Nanobody mutations against zeta toxin

A phenylalanine on one helix of zeta toxin from Alphaproteobacteria lies against both the framework and the loops of the starting nanobody. Every structure and binding effect described here is a computer prediction, not a measurement.

Target: MAEAAFHLICGSTGAGKSTYAQALASDLGGLYFAIDRWMVTLFWQDSPQPIEFDWTMARIDRCEAMIFETAKQAVSIGVPAILDLGFTKSAHRQKFAKLAAEAQIPVVLHVLDVPVEERWARVEGRNANKGDTYAMEVDRSMFDFVETMWELPDAVEMNALNGLLVRA

Starting nanobody: QVQLQESGGGLVQAGGSLRLSCAASAAQSFYFHMGWYRQAPGKERAAAAAASSGGGTYAADSVKGRFTISRDNAKNTVYLQMNSLKPEDTAVYYCAAFVGAFGFLVYWGQGTQVTVSS

Here is the predicted structure of the unmutated complex.
């Protein structure tokens, strides 16, 4: 069994993070943590209508905190933790790297490298199969808008976080 | 509790400038983005410009070089500087906030009218 670590999953819209992360968890015998799944399962039926921003942010904060503590406990008993928390922004990845370092937990950063037009095609296909009750239909202009959120890890970050480029 | 308050719209002659602002009354998060959409009469709402708190920016091709987006993190405010305005820029401009935790959530402001006369 490989040394237990935090596996941070990142990539832009439509990169396939959830599919990759679940497969990775199965392959490693680890625990899969998806903040979207926690939010939906724990809070969806209690959500205000319309969904309020402060309500959402407070619950994201609670989920993230609990995911971190549970992931830390998992690694302490030799179980890898696969963290599917978005990690779109470098500051978010650095927060978890710092917390992991303080707990003496290794980090592996997985960067899903999928060409933009392929990611758009995947998003376009999901619009046709509406399964997400919170999501608006994502047209191309919204996809391009959200693409600016994506902060690709540079070489320094890849080296520091044991980065892996992943074709998904 | 989040209020997205737009201001700065109005009537301006072609070639003129306006500066829109949007203030959010809520805490920042790594899951949170702000930007501007616009809706011209008879058309669908479309993205105009966006800024990430980490510094990334987006501007639609139709406004590149004319519109500049900026952010004041201390005031939790996003600004859209609109220069060299054209009659086709006439629209209601909406502040938008995006959250990626229940999939993809969008929160809209009330909108501010921009009218560019020829």
């Amino acid at each position: 069994m490989a040394e237990a670590a935090f596996h941070l999953i990142c990539g832009s819209t439509g990169a396939g993070k959830s599919t990759y992360a679940q497969a990775l968890a199965s392959d490693l015998g680890g625990l899969y943590f998806a903040i979207d799944r926690w939010m939906v399962t724990l809070f969806w039926q209690d959500s205000p209508q319309p969904i309020e921003f402060d309500w959402t942010m407070a619950r994201i904060d609670r989920c993230e905190a609990m995911i971190f503590e549970t992931a830390k406990q998992a690694v302490s008993i030799g179980v890898p933790a696969i963290l599917d928390l978005g990690f779109t922004k470098s500051a978010h990845r650095q927060k978890f790297a710092k917390l992991a370092a303080e707990a003496q937990i290794p980090v592996v950063l997985h960067v899903l490298d999928v060409p933009v037009e392929e990611r758009w095609a995947r998003v376009e296909g999901r619009n046709a199969n509406k399964g997400d009750t919170y999501a608006m239909e994502v047209d191309r202009s919204m996809f391009d808008f959200v693409e600016t959120m994506w902060e690709l890890p540079d070489a320094v970050e890849m080296n520091a976080l044991n980065g892996l480029l992943v074709r998904a | 509790q989040v209020q997205l308050q737009e201001s700065g719209g109005g009537l301006v002659q072609a070639g003129g400038s306006l500066r829109l602002s949007c203030a959010a009354s809520a805490a920042q998060s790594f899951y949170f983005h702000m930007g501007w959409y616009r809706q011209a009469p008879g058309k669908e709402r479309a993205a105009a410009a966006a800024a990430s708190s980490g510094g990334g920016t987006y501007a639609a091709d139709s406004v590149k070089g004319r519109f500049t987006i900026s952010r004041d993190n201390a005031k939790n405010t996003v600004y859209l500087q609109m220069n060299s305005l054209k009659p086709e820029d006439t629209a209601v401009y909406y502040c938008a906030a995006f959250v990626g935790a229940f999939g993809f959530l969008v929160y809209w402001g009330q909108g501010t009218q921009v009218t560019v006369s020829s």

Numbering is sequential along each chain, without an antibody scheme. Each round mutates the nanobody's parent sequence, the best design so far.

1. Q: Gly35 grazes target Phe145, and Phe102 packs against target Met39, Val40, Trp44, Trp55 and Thr56. What do G35N and F102Y do?
A: They are predicted to be deleterious, leaving no reliable pose. A hydroxyl may suit that greasy pocket poorly, or Asn35 may lack room.

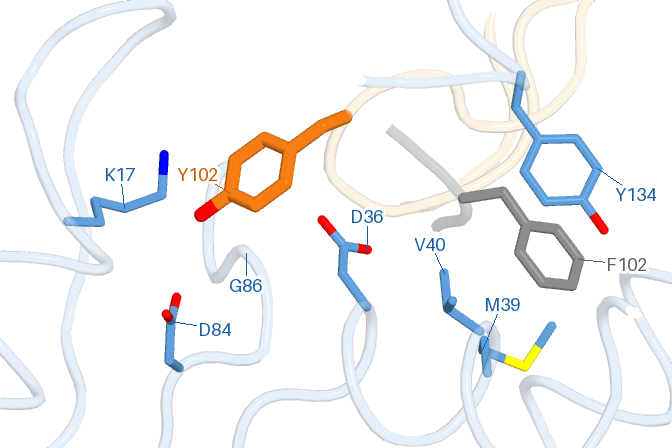
F102Y on the parent's pose near target Met39 and Val40, with the old side chain gray, the new orange and target residues blue. Here and below, any dashes link polar atoms that lie close in one sampled model; the text follows the consensus of the predictions, so the two can differ.

2. Q: Ser53 hydrogen-bonds to target Lys89, while Tyr58 lies on target Asp144, Phe145 and Thr148. How do S53A and Y58F fare?
A: The prediction is deleterious, with uncertain placement. Each removes a hydroxyl, and either loss could matter.

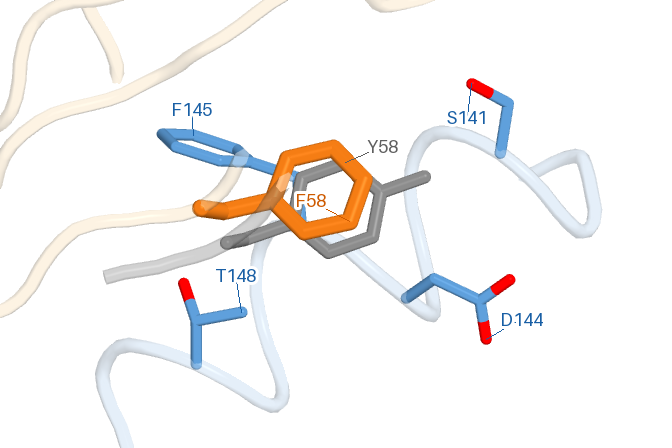
Y58F beside target Asp144, Phe145 and Thr148.

3. Q: Phe30 rests on target Ala91, His92 and Lys95, and Met34 brushes target Phe145. What follows from F30T with M34V?
A: This pair is predicted to be deleterious and docks unreliably. Threonine probably covers less of that helix than a ring does.

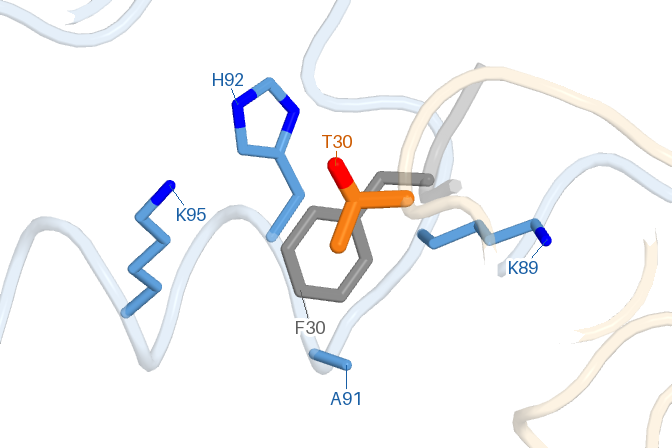
F30T near target Ala91, His92 and Lys95.

4. Q: S53V replaces the serine bonded to target Lys89, and G103Y a glycine skimming target Asp36. What is the effect?
A: A deleterious one is predicted, without a dependable pose. Valine cannot keep the hydrogen bond, and tyrosine may crowd CDR3.

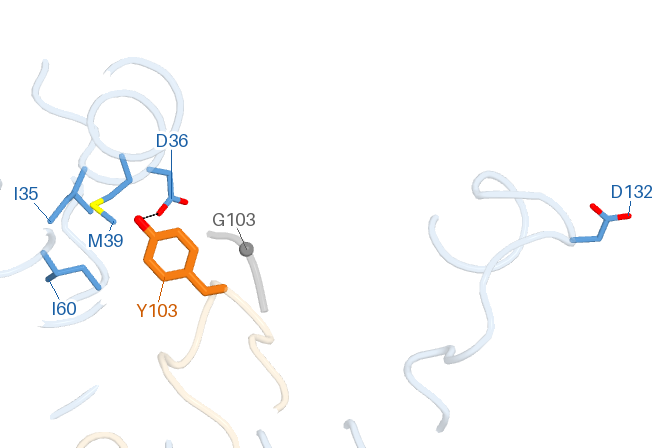
G103Y near target Ile35, Asp36 and Met39.

5. Q: Tyr31 touches target Ile35, Ile60 and His92 and hydrogen-bonds to Glu64, while Ala50 meets target Phe145. What about Y31H with A50V?
A: These are predicted to be deleterious, and no clear pose emerges. Histidine may fall short of Glu64, or valine may crowd Phe145.

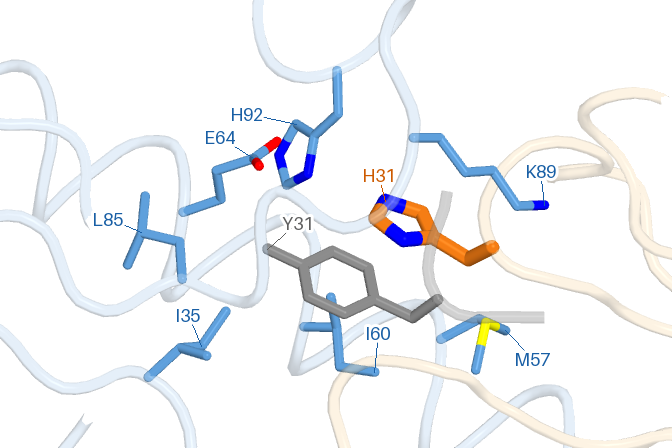
Y31H on the parent's pose, near target Ile60, Glu64 and His92.

6. Q: F30P replaces the ring on target Ala91, His92 and Lys95, and G100S a glycine without lasting contact. What happens?
A: The result is predicted to be deleterious, with docking unresolved. Both could restrict loop shape, besides the loss of the ring.

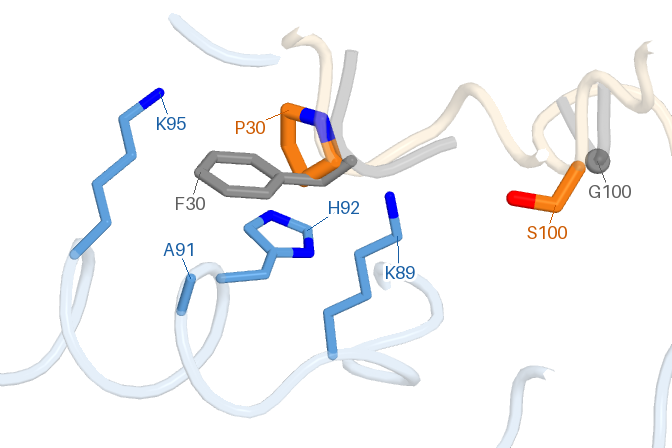
F30P and G100S, with target Ala91, His92 and Lys95.

7. Q: Tyr58 covers target Asp144, Phe145 and Thr148, and Leu105 grazes target Ile51 and Tyr134. How do Y58I and L105F compare?
A: They are predicted to be deleterious, so the starting design remains the parent. Without a trustworthy pose, the cause is unclear.

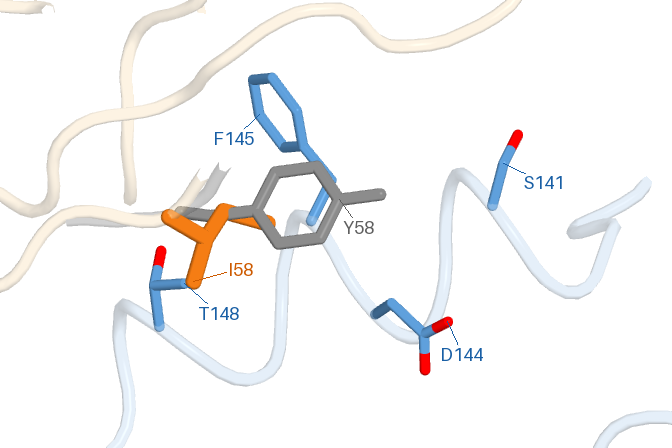
Y58I on the parent's pose, beside target Asp144, Phe145 and Thr148.

8. Q: Ser52 brushes target Thr148 and Glu151, and Val106 packs against target Met136 and Met142. What do S52G and V106F bring?
A: They are predicted to be strongly beneficial and enter the parent sequence. Phe106 keeps both methionines and adds target Phe145 and Val146, while Gly52 only skims Thr148. Nanobody Phe98 trades target Phe145 for Met149. Fuller hydrophobic packing is a plausible reason, though neither mutation is tested alone.

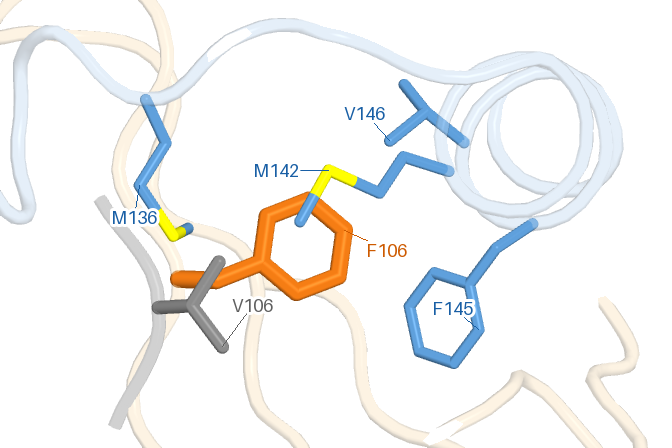
V106F among target Met136, Met142, Phe145 and Val146.

9. Q: Phe30 sits on target Ala91, His92 and Lys95, and Phe104 on target Val138, Met142 and Val146. What comes of F30S with F104Y?
A: A strongly deleterious effect is predicted, with no credible pose. Serine may leave the helix uncovered, or tyrosine may be too long.

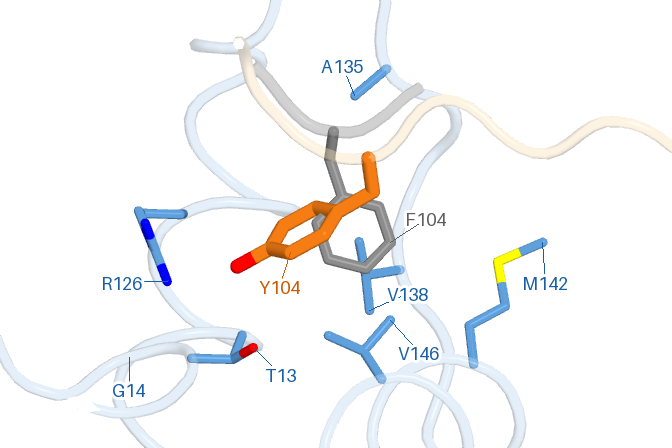
F104Y near target Val138, Met142 and Val146.

10. Q: Ser29 barely reaches target Lys89, next to Phe30 on target Ala91, His92 and Lys95. How do S29P and F30V perform?
A: Together they are predicted to be strongly deleterious, and placement is uncertain. Proline may distort CDR1, while valine offers less surface.

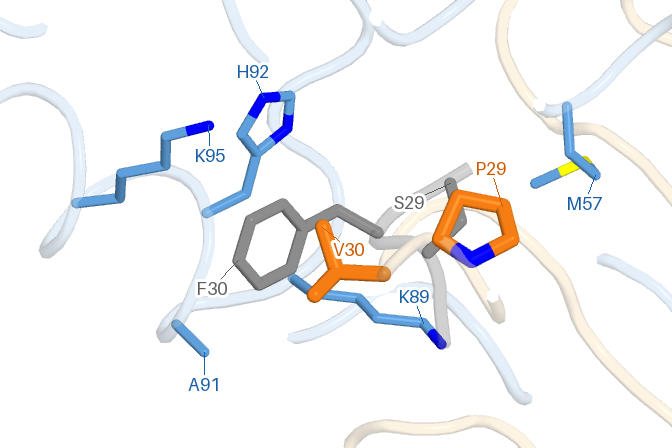
S29P and F30V on the parent's pose, near target Lys89, Ala91 and His92.

11. Q: Phe104 contacts target Val138, Met142 and Val146, and Phe106 contacts target Met136, Met142, Phe145 and Val146. What do F104V and F106Y do?
A: The prediction is strongly deleterious. Val104 retains only Val138, Tyr106 only Met142, and nanobody His33 loses its hydrogen bonds to target Thr148 and the Phe145 backbone. Thinner packing probably outweighs the gains elsewhere.

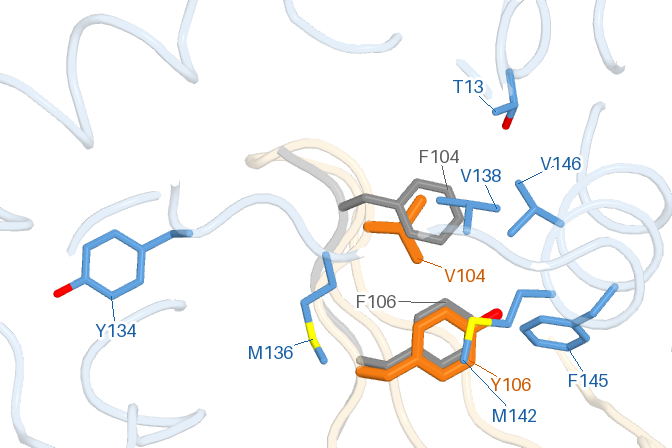
F104V and F106Y near target Val138, Met142 and Phe145.

12. Q: Ser53 now hydrogen-bonds to target Glu151, and Val99 lies against target Phe53 and Met57. What follows from S53Y with V99L?
A: Both together are predicted to be strongly deleterious, giving no dependable pose. Either larger side chain might overfill its space.

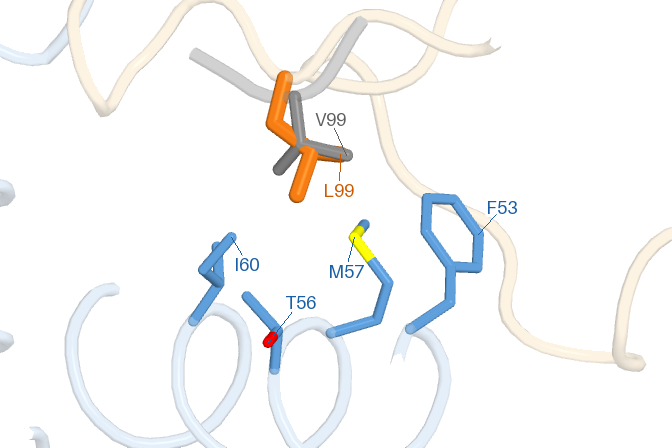
V99L beside target Phe53 and Met57.

13. Q: Tyr31 meets target Ile35, Ile60, Glu64 and His92. His33 packs on target Phe145, Thr148 and Met149, hydrogen-bonding to the first two. What about Y31R with H33G?
A: This combination is predicted to be strongly deleterious. Arg31 forms salt bridges with target Asp61 and Glu64 but approaches the positive Lys95, and Gly33 merely grazes Met149. Losing the histidine's anchoring may outweigh the new bridges.

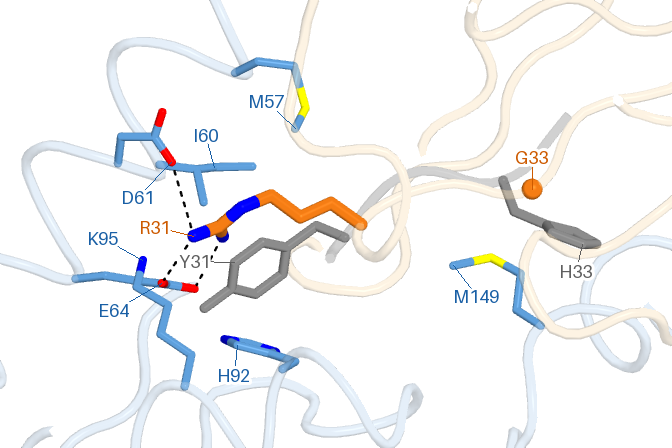
Y31R and H33G with target Asp61, Glu64, Lys95 and Met149.

14. Q: Phe104 packs against target Val138, Met142 and Val146, while Leu105 has no stable contact. How do F104H and L105I fare?
A: They are predicted to be beneficial and are carried forward. His104 keeps Met142, and Ile105 reaches target Ile51. That new contact may help, but the contacts do not fully explain the gain.

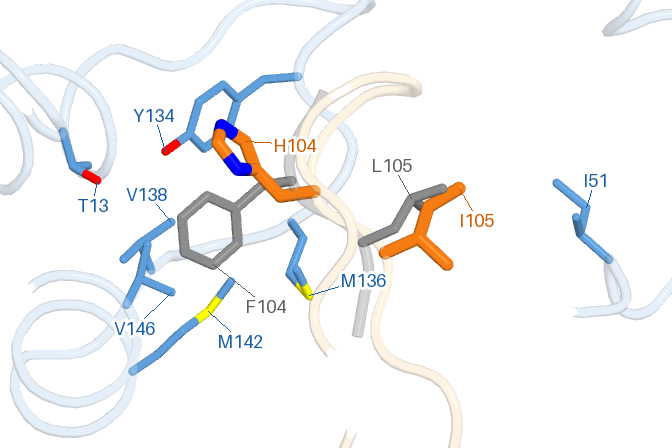
F104H and L105I near target Ile51, Val138 and Met142.

15. Q: Tyr31 touches target Ile35, Ile60 and His92 and bonds to Glu64, while Ala101 meets target Ile35 and Ile60. What do Y31R and A101V bring?
A: A beneficial effect is predicted, and both join the parent sequence. Arg31 packs on target Met57, Ile60 and His92 and forms a salt bridge with Glu64. Val101 contacts target Met39 and Ile60. Charge pairing and added bulk may both help, and the contrast with round 13 suggests that H33G was the liability there.

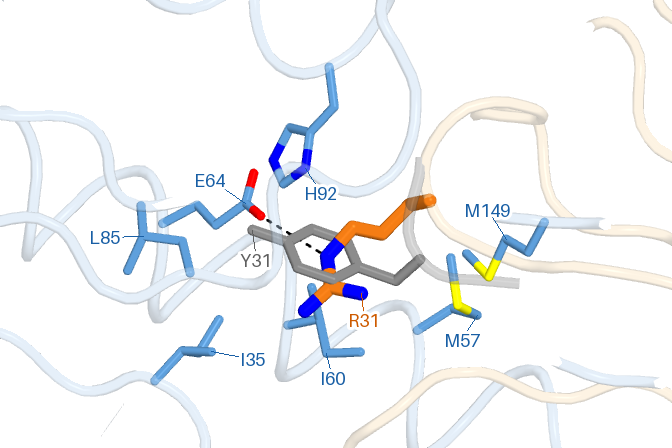
Y31R among target Met57, Ile60, Glu64 and His92.

16. Q: Phe30 covers target Ala91, His92 and Lys95, and His33 engages target Phe145, Thr148 and Met149. What is the effect of F30D with H33G?
A: It is predicted to be deleterious. The pose shifts, Asp30 makes only a backbone hydrogen bond to target Lys89, and Gly33 skims Met149. Removing both rings probably loosens CDR1's hold.

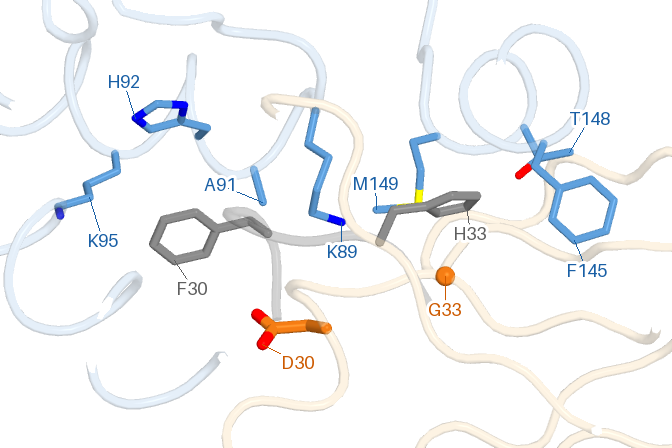
F30D and H33G with target Lys89, His92, Phe145 and Met149.

17. Q: Gly35 grazes target Phe145, and Ile105 now packs against target Trp44 and Met136. What do G35Y and I105V do?
A: They are predicted to be strongly deleterious, with no reliable pose. Tyrosine may not fit at position 35, and valine shortens a hydrophobic contact.

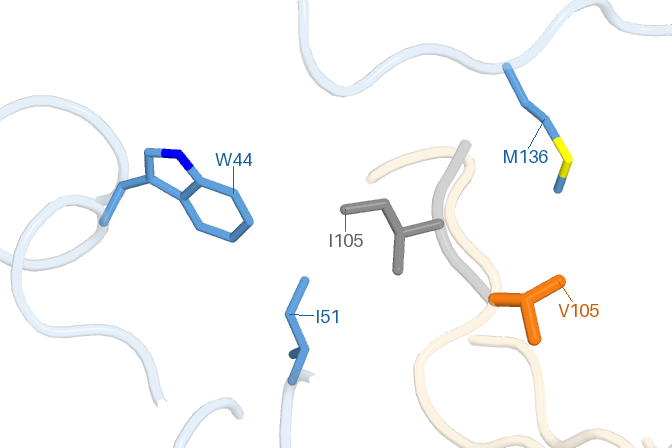
I105V near target Trp44, Ile51 and Met136.

The best design comes from round 15 and carries Y31R, S52G, A101V, F104H, L105I and V106F. It is predicted to be far better than the start, with a confidently modelled interface.

Final nanobody: QVQLQESGGGLVQAGGSLRLSCAASAAQSFRFHMGWYRQAPGKERAAAAAAGSGGGTYAADSVKGRFTISRDNAKNTVYLQMNSLKPEDTAVYYCAAFVGVFGHIFYWGQGTQVTVSS

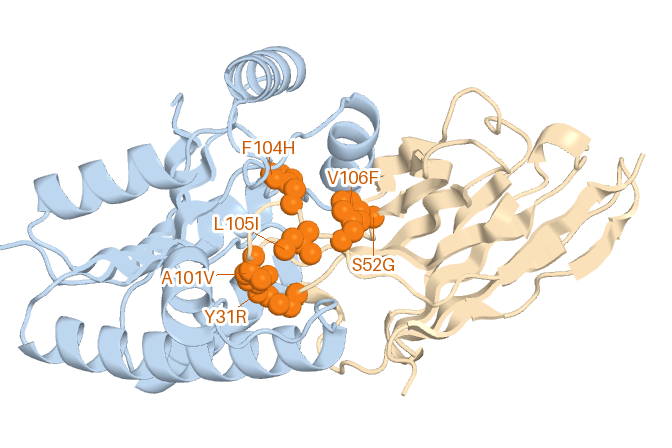
The final complex, with the target pale blue, the nanobody pale orange and mutated side chains as orange spheres.

The predictions favor hydrophobic cover on three target patches. Met142 and Phe145 take nanobody Phe106, with Tyr37 and Tyr58 also on Phe145. Met39, Val40, Trp44 and Trp55 take Phe102, flanked by branched side chains at 101 and 105. Target Phe53 takes Phe32, Val99 and Tyr107.

Around these patches, the models favor a phenyl ring at nanobody position 30 against target His92, arginine at 31 opposite Glu64, histidine at 33 bonding to Thr148, and serine at 53 bonding to Glu151. Histidine is accommodated at 104.

Because mutations come in pairs, individual blame is uncertain. Still, the predictions disfavor designs that shrink Phe30 or His33, replace Ser53 or Tyr58, enlarge Gly35, or add a hydroxyl to the rings at 102, 104 or 106.